A proline sits in a loop of the target, a PD(D/E)XK endonuclease domain-containing protein from Gammaproteobacteria, at a site where hydrophobic side chains mix with several lysines.

The target sequence is: MDNKTIGDAGEYFVAYNLSRRGLSAVLMNAGTKGVDILVTDDGKSVASLQVKSSQGKSQPRQWMVGKKPPNPSDNFFYVFCNIWVDTEREPEVFIVPSIVVKETVDWDSKIPLFKIKPEQEEDFFNNWQSILCLFPRV

The starting design, an 89-residue minibinder, is: GKSPYEKFLELWAESDDPDIIAAVALFDALMAIANGDEDGGDYAFDDEDYEKYLTLDFAKKMFKKLAKKFPKHAKLFKELAAELAKALQ

Modelled complex:
Amino acid sequence: MDNKTIGDAGEYFVAYNLSRRGLSAVLMNAGTKGVDILVTDDGKSVASLQVKSSQGKSQPRQWMVGKKPPNPSDNFFYVFCNIWVDTEREPEVFIVPSIVVKETVDWDSKIPLFKIKPEQEEDFFNNWQSILCLFPRV
Amino acid sequence: GKSPYEKFLELWAESDDPDIIAAVALFDALMAIANGDEDGGDYAFDDEDYEKYLTLDFAKKMFKKLAKKFPKHAKLFKELAAELAKALQ
């Protein structure tokens, strides 16, 4: 399975979900550091998303997040996706504020990863509202 | 029986230890490489610094560190390292 194809699938799924909820999603070209999708409501508000995708499985729910901590912002989110390549099952999506990723990950690790604990799943699963609240007209 | 990998995932589920978290990712990526997925499966190793850790040597060091850190699971970590070595030969 091609990691680029899985990454594209995640970005397309996220863009679809934003568009169906009334937001414009702009997929950024390779080379835009740390931002995969720019989200807007016709120019008044902006959010930035970094999308991390994997081929879905029950465990482990963890994703690589880069070697350096982010500069967190109220309008910057990580979106973690599990893409089920062998079934018709809808992707799982976890929407996580950048401050949570920065504060949770051990950035001293050689391989920093964000792990979703079972008790955190309801906080982040399909939480499109955490993005939408930045766009009061939608 | 549970496989060594199934026991590893049970330990991962119960632990916040960053070394266990990293070791699961490393095991999964190296096993994907052993099975012909040169990119490491579910983990995108686009960053050159990450690629230097995607090796059997680093994985062995990590499992040795874990065996010292969690002596009750040392047999499991030894089995996981052996499984990787066999798969990558």
């Amino acid at each position: 399975m091609d990691n680029k194809t899985i990454g594209d699938a995640g970005e397309y799924f996220v863009a679809y979900n934003l568009s169906r909820r009334g937001l414009s999603a702009v997929l950024m070209n390779a080379g835009t550091k740390g931002v995969d999708i720019l989200v807007t409501d016709d120019g008044k508000s902006v959010a930035s998303l970094q999308v991390k995708s994997s081929q879905g499985k029950s465990q482990p729910r963890q994703w690589m997040v880069g070697k350096k901590p982010p500069n967190p912002s109220d309008n910057f989110f990580y979106v973690f996706c599990n893409i089920w390549v062998d079934t018709e099952r809808e992707p799982e999506v976890f929407i996580v504020p950048s401050i949570v990723v920065k504060e949770t990950v051990d950035w001293d690790s050689k391989i920093p990863l964000f792990k979703i604990k079972p008790e955190q799943e309801e906080d982040f699963f399909n939480n499109w509202q955490s993005i939408l609240c930045l766009f009061p007209r939608v | 029986g549970k496989s060594p990998y199934e026991k590893f995932l049970e330990l991962w589920a119960e632990s916040d230890d960053p070394d266990i978290i990293a070791a699961v990712a490393l095991f999964d990526a190296l096993m994907a490489i052993a099975n012909g997925d040169e990119d490491g499966g579910d983990y995108a190793f686009d960053d050159e610094d990450y690629e230097k850790y995607l090796t059997l040597d680093f994985a062995k060091k990590m499992f040795k560190k874990l065996a010292k850190k969690f002596p009750k699971h040392a047999k499991l970590f030894k089995e996981l390292a052996a499984e990787l070595a066999k798969a990558l030969q």

All structures and effects here come from computation, not from experiment. Each candidate is made from the best design so far, called the parent, and compared with it. Substitutions are always in the binder.

Does W12E leave the predicted affinity intact? No, it drops sharply. In the parent, W12 on helix 1 lies against target Q59, P60, R61, Q62 and K115, with a hydrogen bond to Q62 and another from its backbone to K115. With glutamate, the binder cannot be placed reliably on the target. A small charged group probably cannot replace the broad ring, and W12 stays.

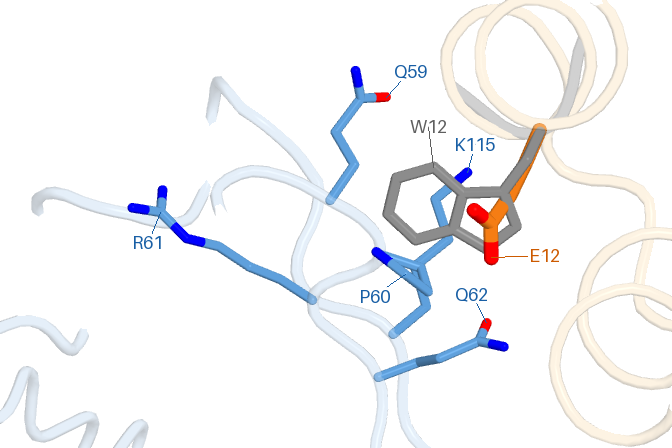
W12E is overlaid on the parent's pose near target Q59, P60, R61, Q62 and K115, with the old side chain gray, the new one orange and target residues blue. Only one of the repeated predictions is pictured each time, with dashes for its possible hydrogen bonds; the discussion ignores those that don't recur across predictions.

Are I21S and F58D together a help, a hindrance or neither for predicted binding? Neither, really. On helix 2, serine gives up the isoleucine's packing against target L113 and K115 but adds a hydrogen bond to Q62. On helix 4, aspartate loses the phenylalanine's contact with target K110. Gains and losses may offset each other, and the parent stands.

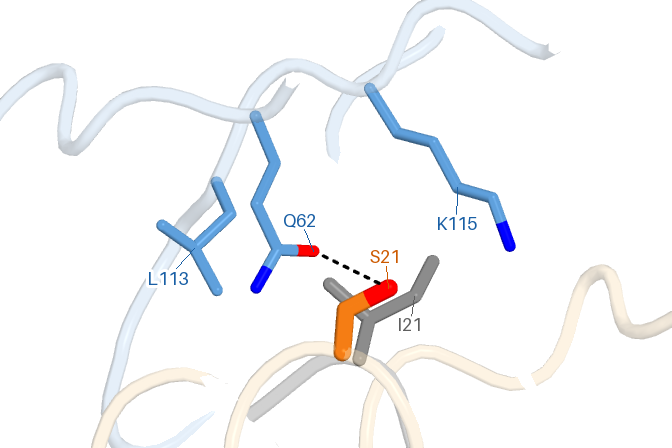
I21S is shown with target Q62, L113 and K115.

Does D28A with D49S favour binding or disfavour it? The pair is predicted to disfavour it and is dropped. Alanine removes a salt bridge from helix 2 to target K57, while serine in the binder's loop still touches target K67. Binder G41 and D42 also lose contacts. The missing bridge is a plausible cause, but neither substitution is tested alone.

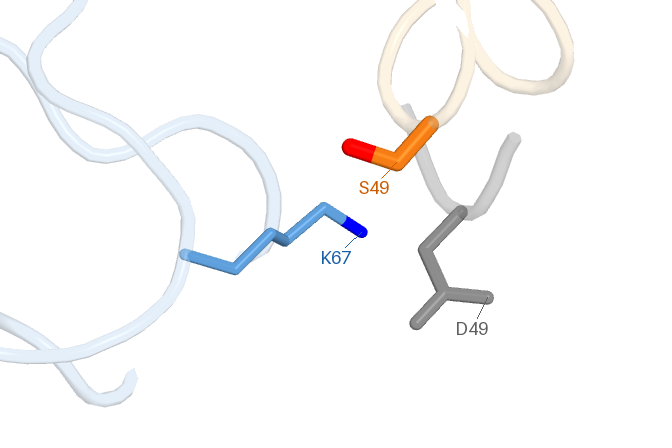
D49S is shown beside target K67.

Is P18G neutral as far as predicted binding goes? No, it is strongly detrimental. P18 on helix 2 rests against target D106, whereas the glycine candidate has no dependable bound arrangement. Glycine offers no side chain and may also loosen the helix, so the parent is unchanged.

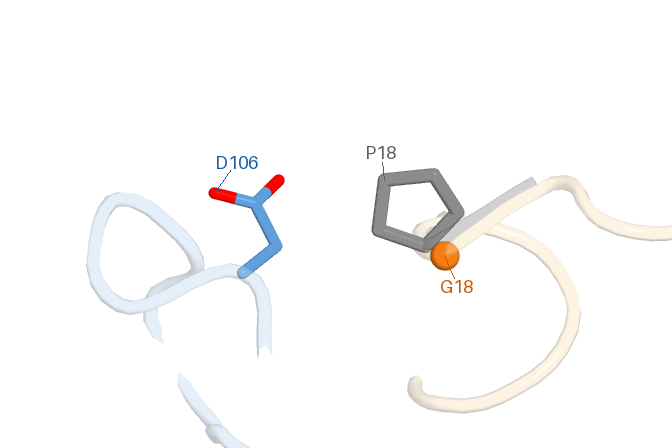
P18G is overlaid on the parent's pose beside target D106.

Suppose P18S is present instead: is the binder predicted to become a poorer one? No, a far better one. Serine keeps the contact with target D106 and adds a hydrogen bond to it, although binder G41 loses its backbone bond to target N3. A hydroxyl can donate a hydrogen bond to a carboxylate, which likely explains its advantage over both proline and glycine. This candidate becomes the parent.

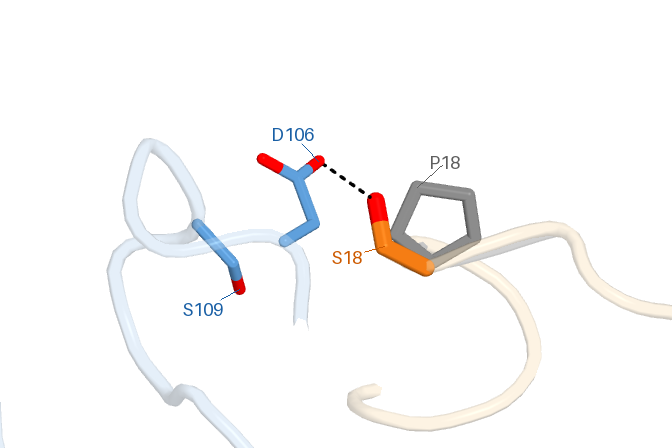
P18S is shown with target D106 and S109.

Is the D16L candidate worse at binding than the parent? Yes, it is predicted to be far worse. D16, in the loop after helix 1, forms a salt bridge with target K117. Leucine still touches that lysine but cannot pair with its charge, which is the likely cost. Binder Y50 also loses a hydrogen bond to the backbone of target K67. D16 is retained.

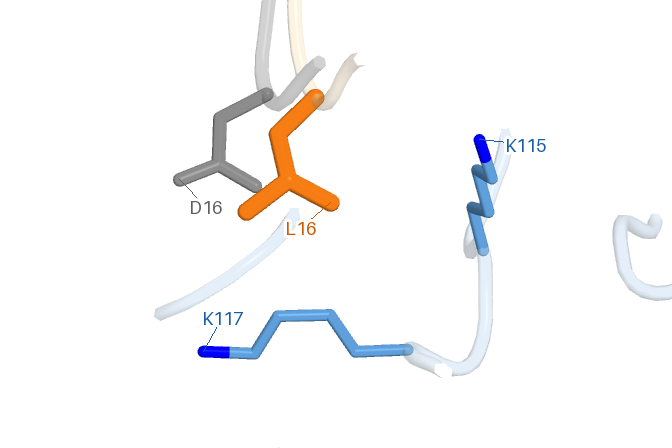
D16L is shown with target K115 and K117.

Do A13Y and Y43Q leave the computed affinity intact? Yes, it is about the same. On helix 1, tyrosine settles against target P118, which alanine only grazes. On helix 3, glutamine trades the old ring's packing against target Q62, M64 and L113 for contact with S54 and hydrogen bonds to the backbones of Q62 and M64. The new contacts bring no net gain, and neither substitution is kept.

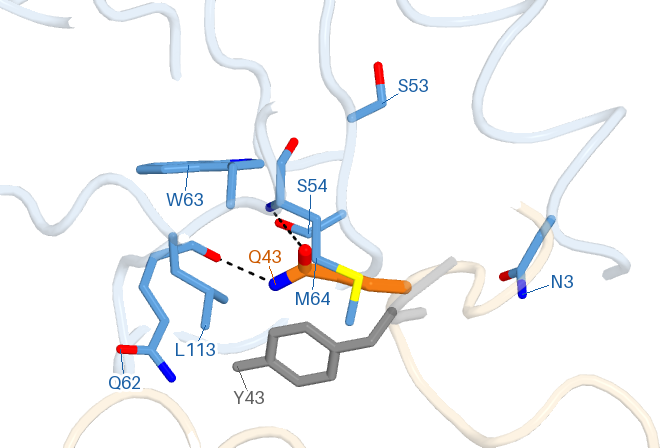
Y43Q is shown among target residues including S54, Q62, M64 and L113.

What is the verdict on L9I: a help, a hindrance or neither? Neither, by prediction. Both side chains reach from helix 1 to target P60, suggesting that the proline ring accepts either hydrophobic shape. The parent keeps L9.

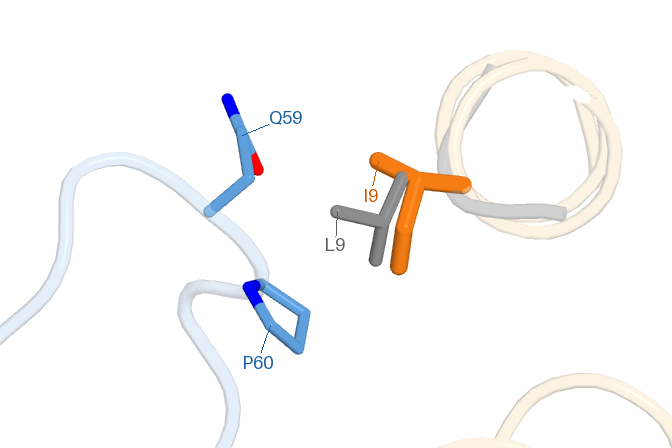
L9I is shown with target Q59 and P60.

Does Y5V favour modelled binding or disfavour it? It disfavours it heavily. Y5 on helix 1 only brushes target P60, and valine makes no lasting contact. However, binder L9 and V24 both come away from P60 as well, and new polar contacts elsewhere do not make up for the change. The tyrosine may brace the binder surface that meets the proline, and it stays.

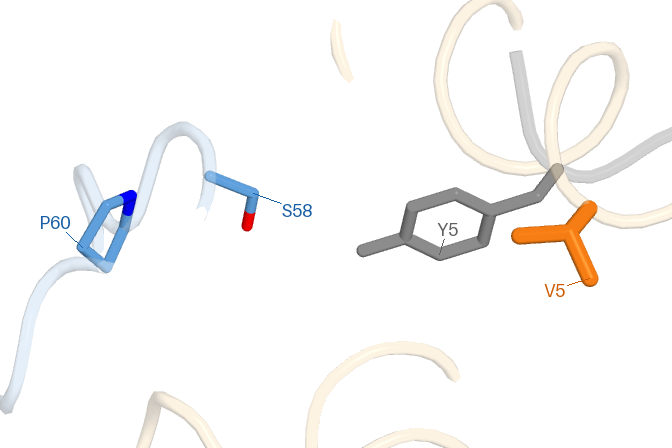
Y5V is shown with target S58 and P60.

Is A22M a neutral change for predicted binding? Yes, neutral. Alanine on helix 2 hardly reaches target S109, I111 and L113, while the longer methionine lies against K110 and I111. The contacts do not explain why this extra packing earns nothing, and A22 remains.

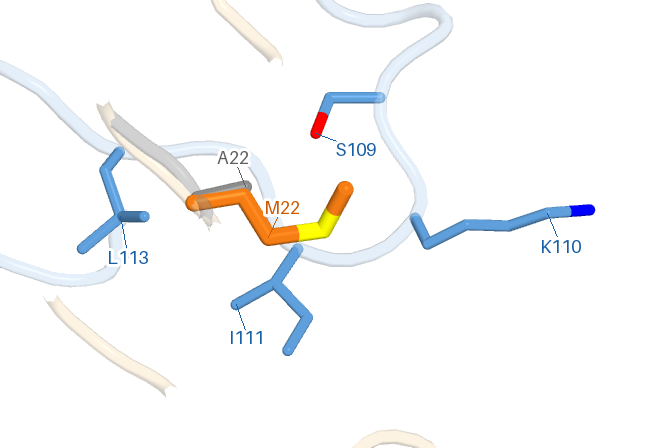
A22M is shown with target S109, K110, I111 and L113.

Suppose the binder carries E51R: is it expected to bind more poorly? No, it is predicted to bind better. Neither side chain at this loop position holds a contact with the target, so contacts give no explanation. One possibility is a longer-range electrostatic effect, such as less repulsion within this acidic stretch of the binder. E51R joins P18S in the parent.

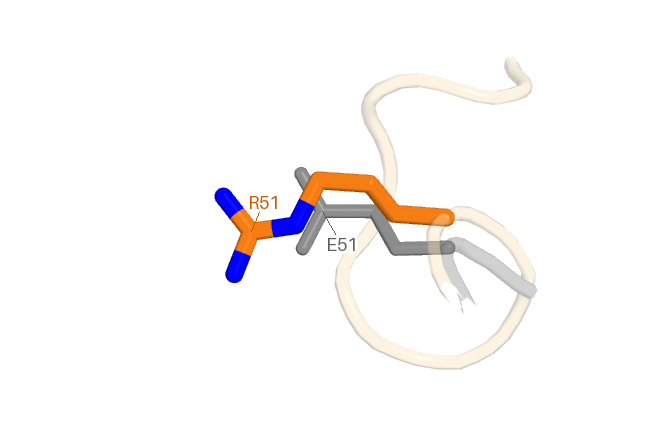
E51R is shown with no target residue near enough to draw.

Is the candidate with D42R and Y43H worse at binding than the parent? No, it is computed to be about equivalent. On helix 3, arginine loses the aspartate's contacts with target S54 and Q55 and its salt bridge to K57. Histidine leaves the tyrosine's partners, target Q62, M64 and L113, to lie against N3 and I6 and hydrogen-bond to the backbone of S53. This alternative footing may offset the losses, but the pair is not adopted.

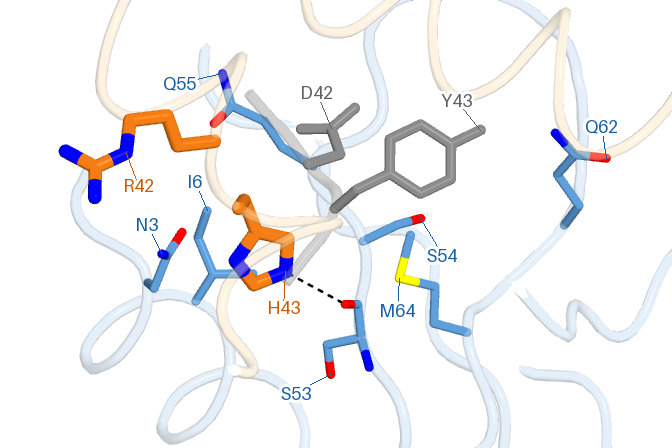
D42R and Y43H are shown with target N3, I6, S53, S54, Q55, Q62 and M64.

Does predicted affinity remain intact with Y43E and F58Y? Yes, it holds about level. Glutamate touches target N3 but gives up Q62, M64 and L113, and the new tyrosine only skims target K110. Binder A44 now meets target M64, perhaps covering part of the loss. The parent stays as it is.

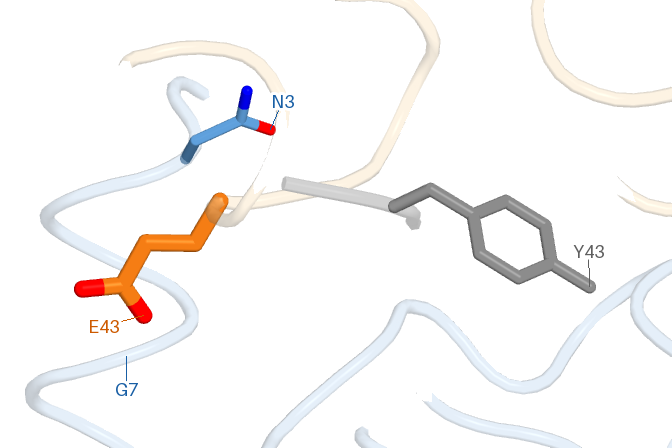
Y43E is shown near target N3 and G7, with the parent overlaid on the candidate's pose.

Are D42Y and Y50A a help, a hindrance or neither for binding? A help, the prediction says. Y42 makes no steady contact where aspartate meets target S54, Q55 and K57. In the binder's loop, A50 keeps only target M64 from the tyrosine's broad patch, and hydrogen bonds to the backbones of G66 and K67 disappear. Binder D28 also loses its bridge to target K57.

Meanwhile, binder Y43 gives up its hydrogen bond to target Q62, gains packing against N3 and I6, and bonds to the backbone of S53. That rearrangement may outweigh the losses, though neither substitution can be credited alone. Both pass into the parent.

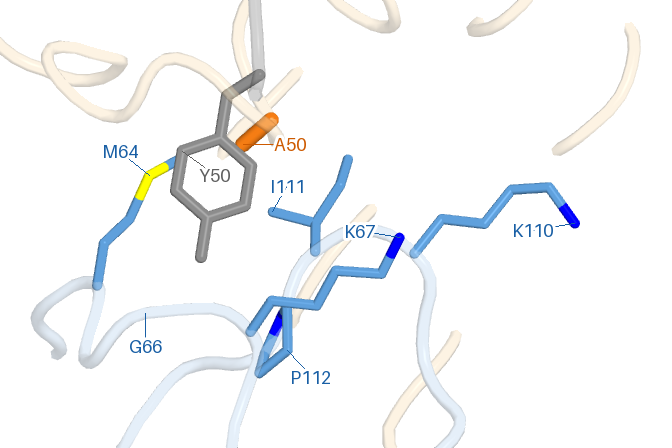
Y50A is shown with target M64, G66, K67, K110, I111 and P112.

Do L9M and I21M favour predicted binding or disfavour it? Neither, it seems. M9 still meets target P60, and M21 preserves the packing against target L113 and K115 and the backbone hydrogen bond to Q62. Methionine appears to be an adequate hydrophobic stand-in at both positions, but the pair is not carried forward.

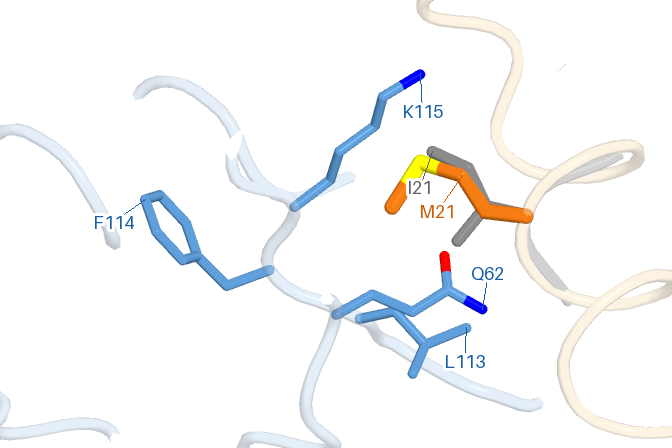
I21M is shown with target Q62, L113, F114 and K115.

Is D49E neutral as far as modelled binding goes? Yes, it is. Either acidic side chain reaches from the binder's loop to target K67, so the extra length seems to matter little. D49 stays.

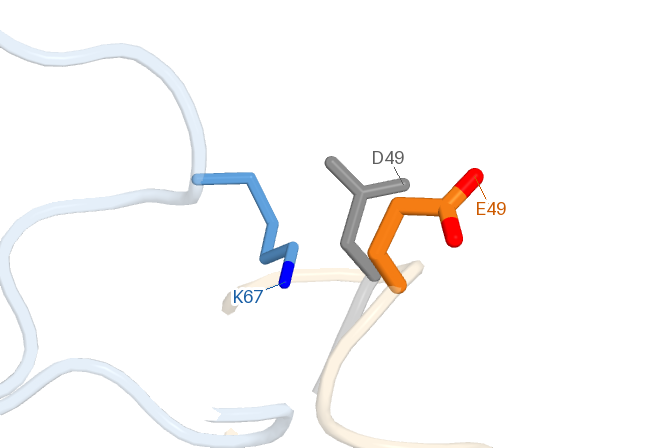
D49E is shown beside target K67.

The best design overall carries P18S, D42Y, Y50A and E51R, and is predicted to bind far better than the start. Its sequence is: GKSPYEKFLELWAESDDSDIIAAVALFDALMAIANGDEDGGYYAFDDEDARKYLTLDFAKKMFKKLAKKFPKHAKLFKELAAELAKALQ

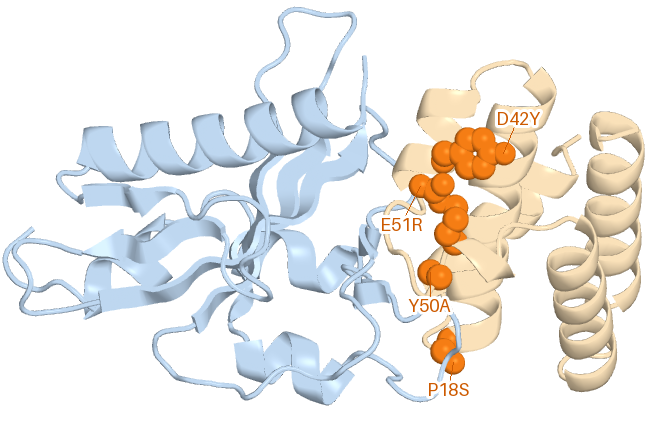
The final complex is shown with the target pale blue, the binder pale orange and the side chains that differ from the start as orange spheres.

Against this target, the predictions favour tryptophan at binder position 12, spanning target P60, R61, Q62 and K115. They also favour an acidic side chain at 16 to pair with target K117, and a small hydrogen-bond donor at 18 for target D106. Hydrophobic side chains at binder 9 and 24 cover target P60, apparently supported by tyrosine at 5, while those at 21, 25 and 45 meet target L113, I111 and M64.

Further along the binder, the predictions prefer arginine to glutamate at 51, and favour tyrosine at 42 combined with alanine at 50, with Y43 lying against target N3, I6 and S53. Binder positions 21, 43 and 58 tolerate varied chemistry in the combinations tried, and extra contacts alone do not assure a gain. The changes to avoid are glutamate at 12, leucine at 16, glycine at 18, valine at 5, and D28A together with D49S.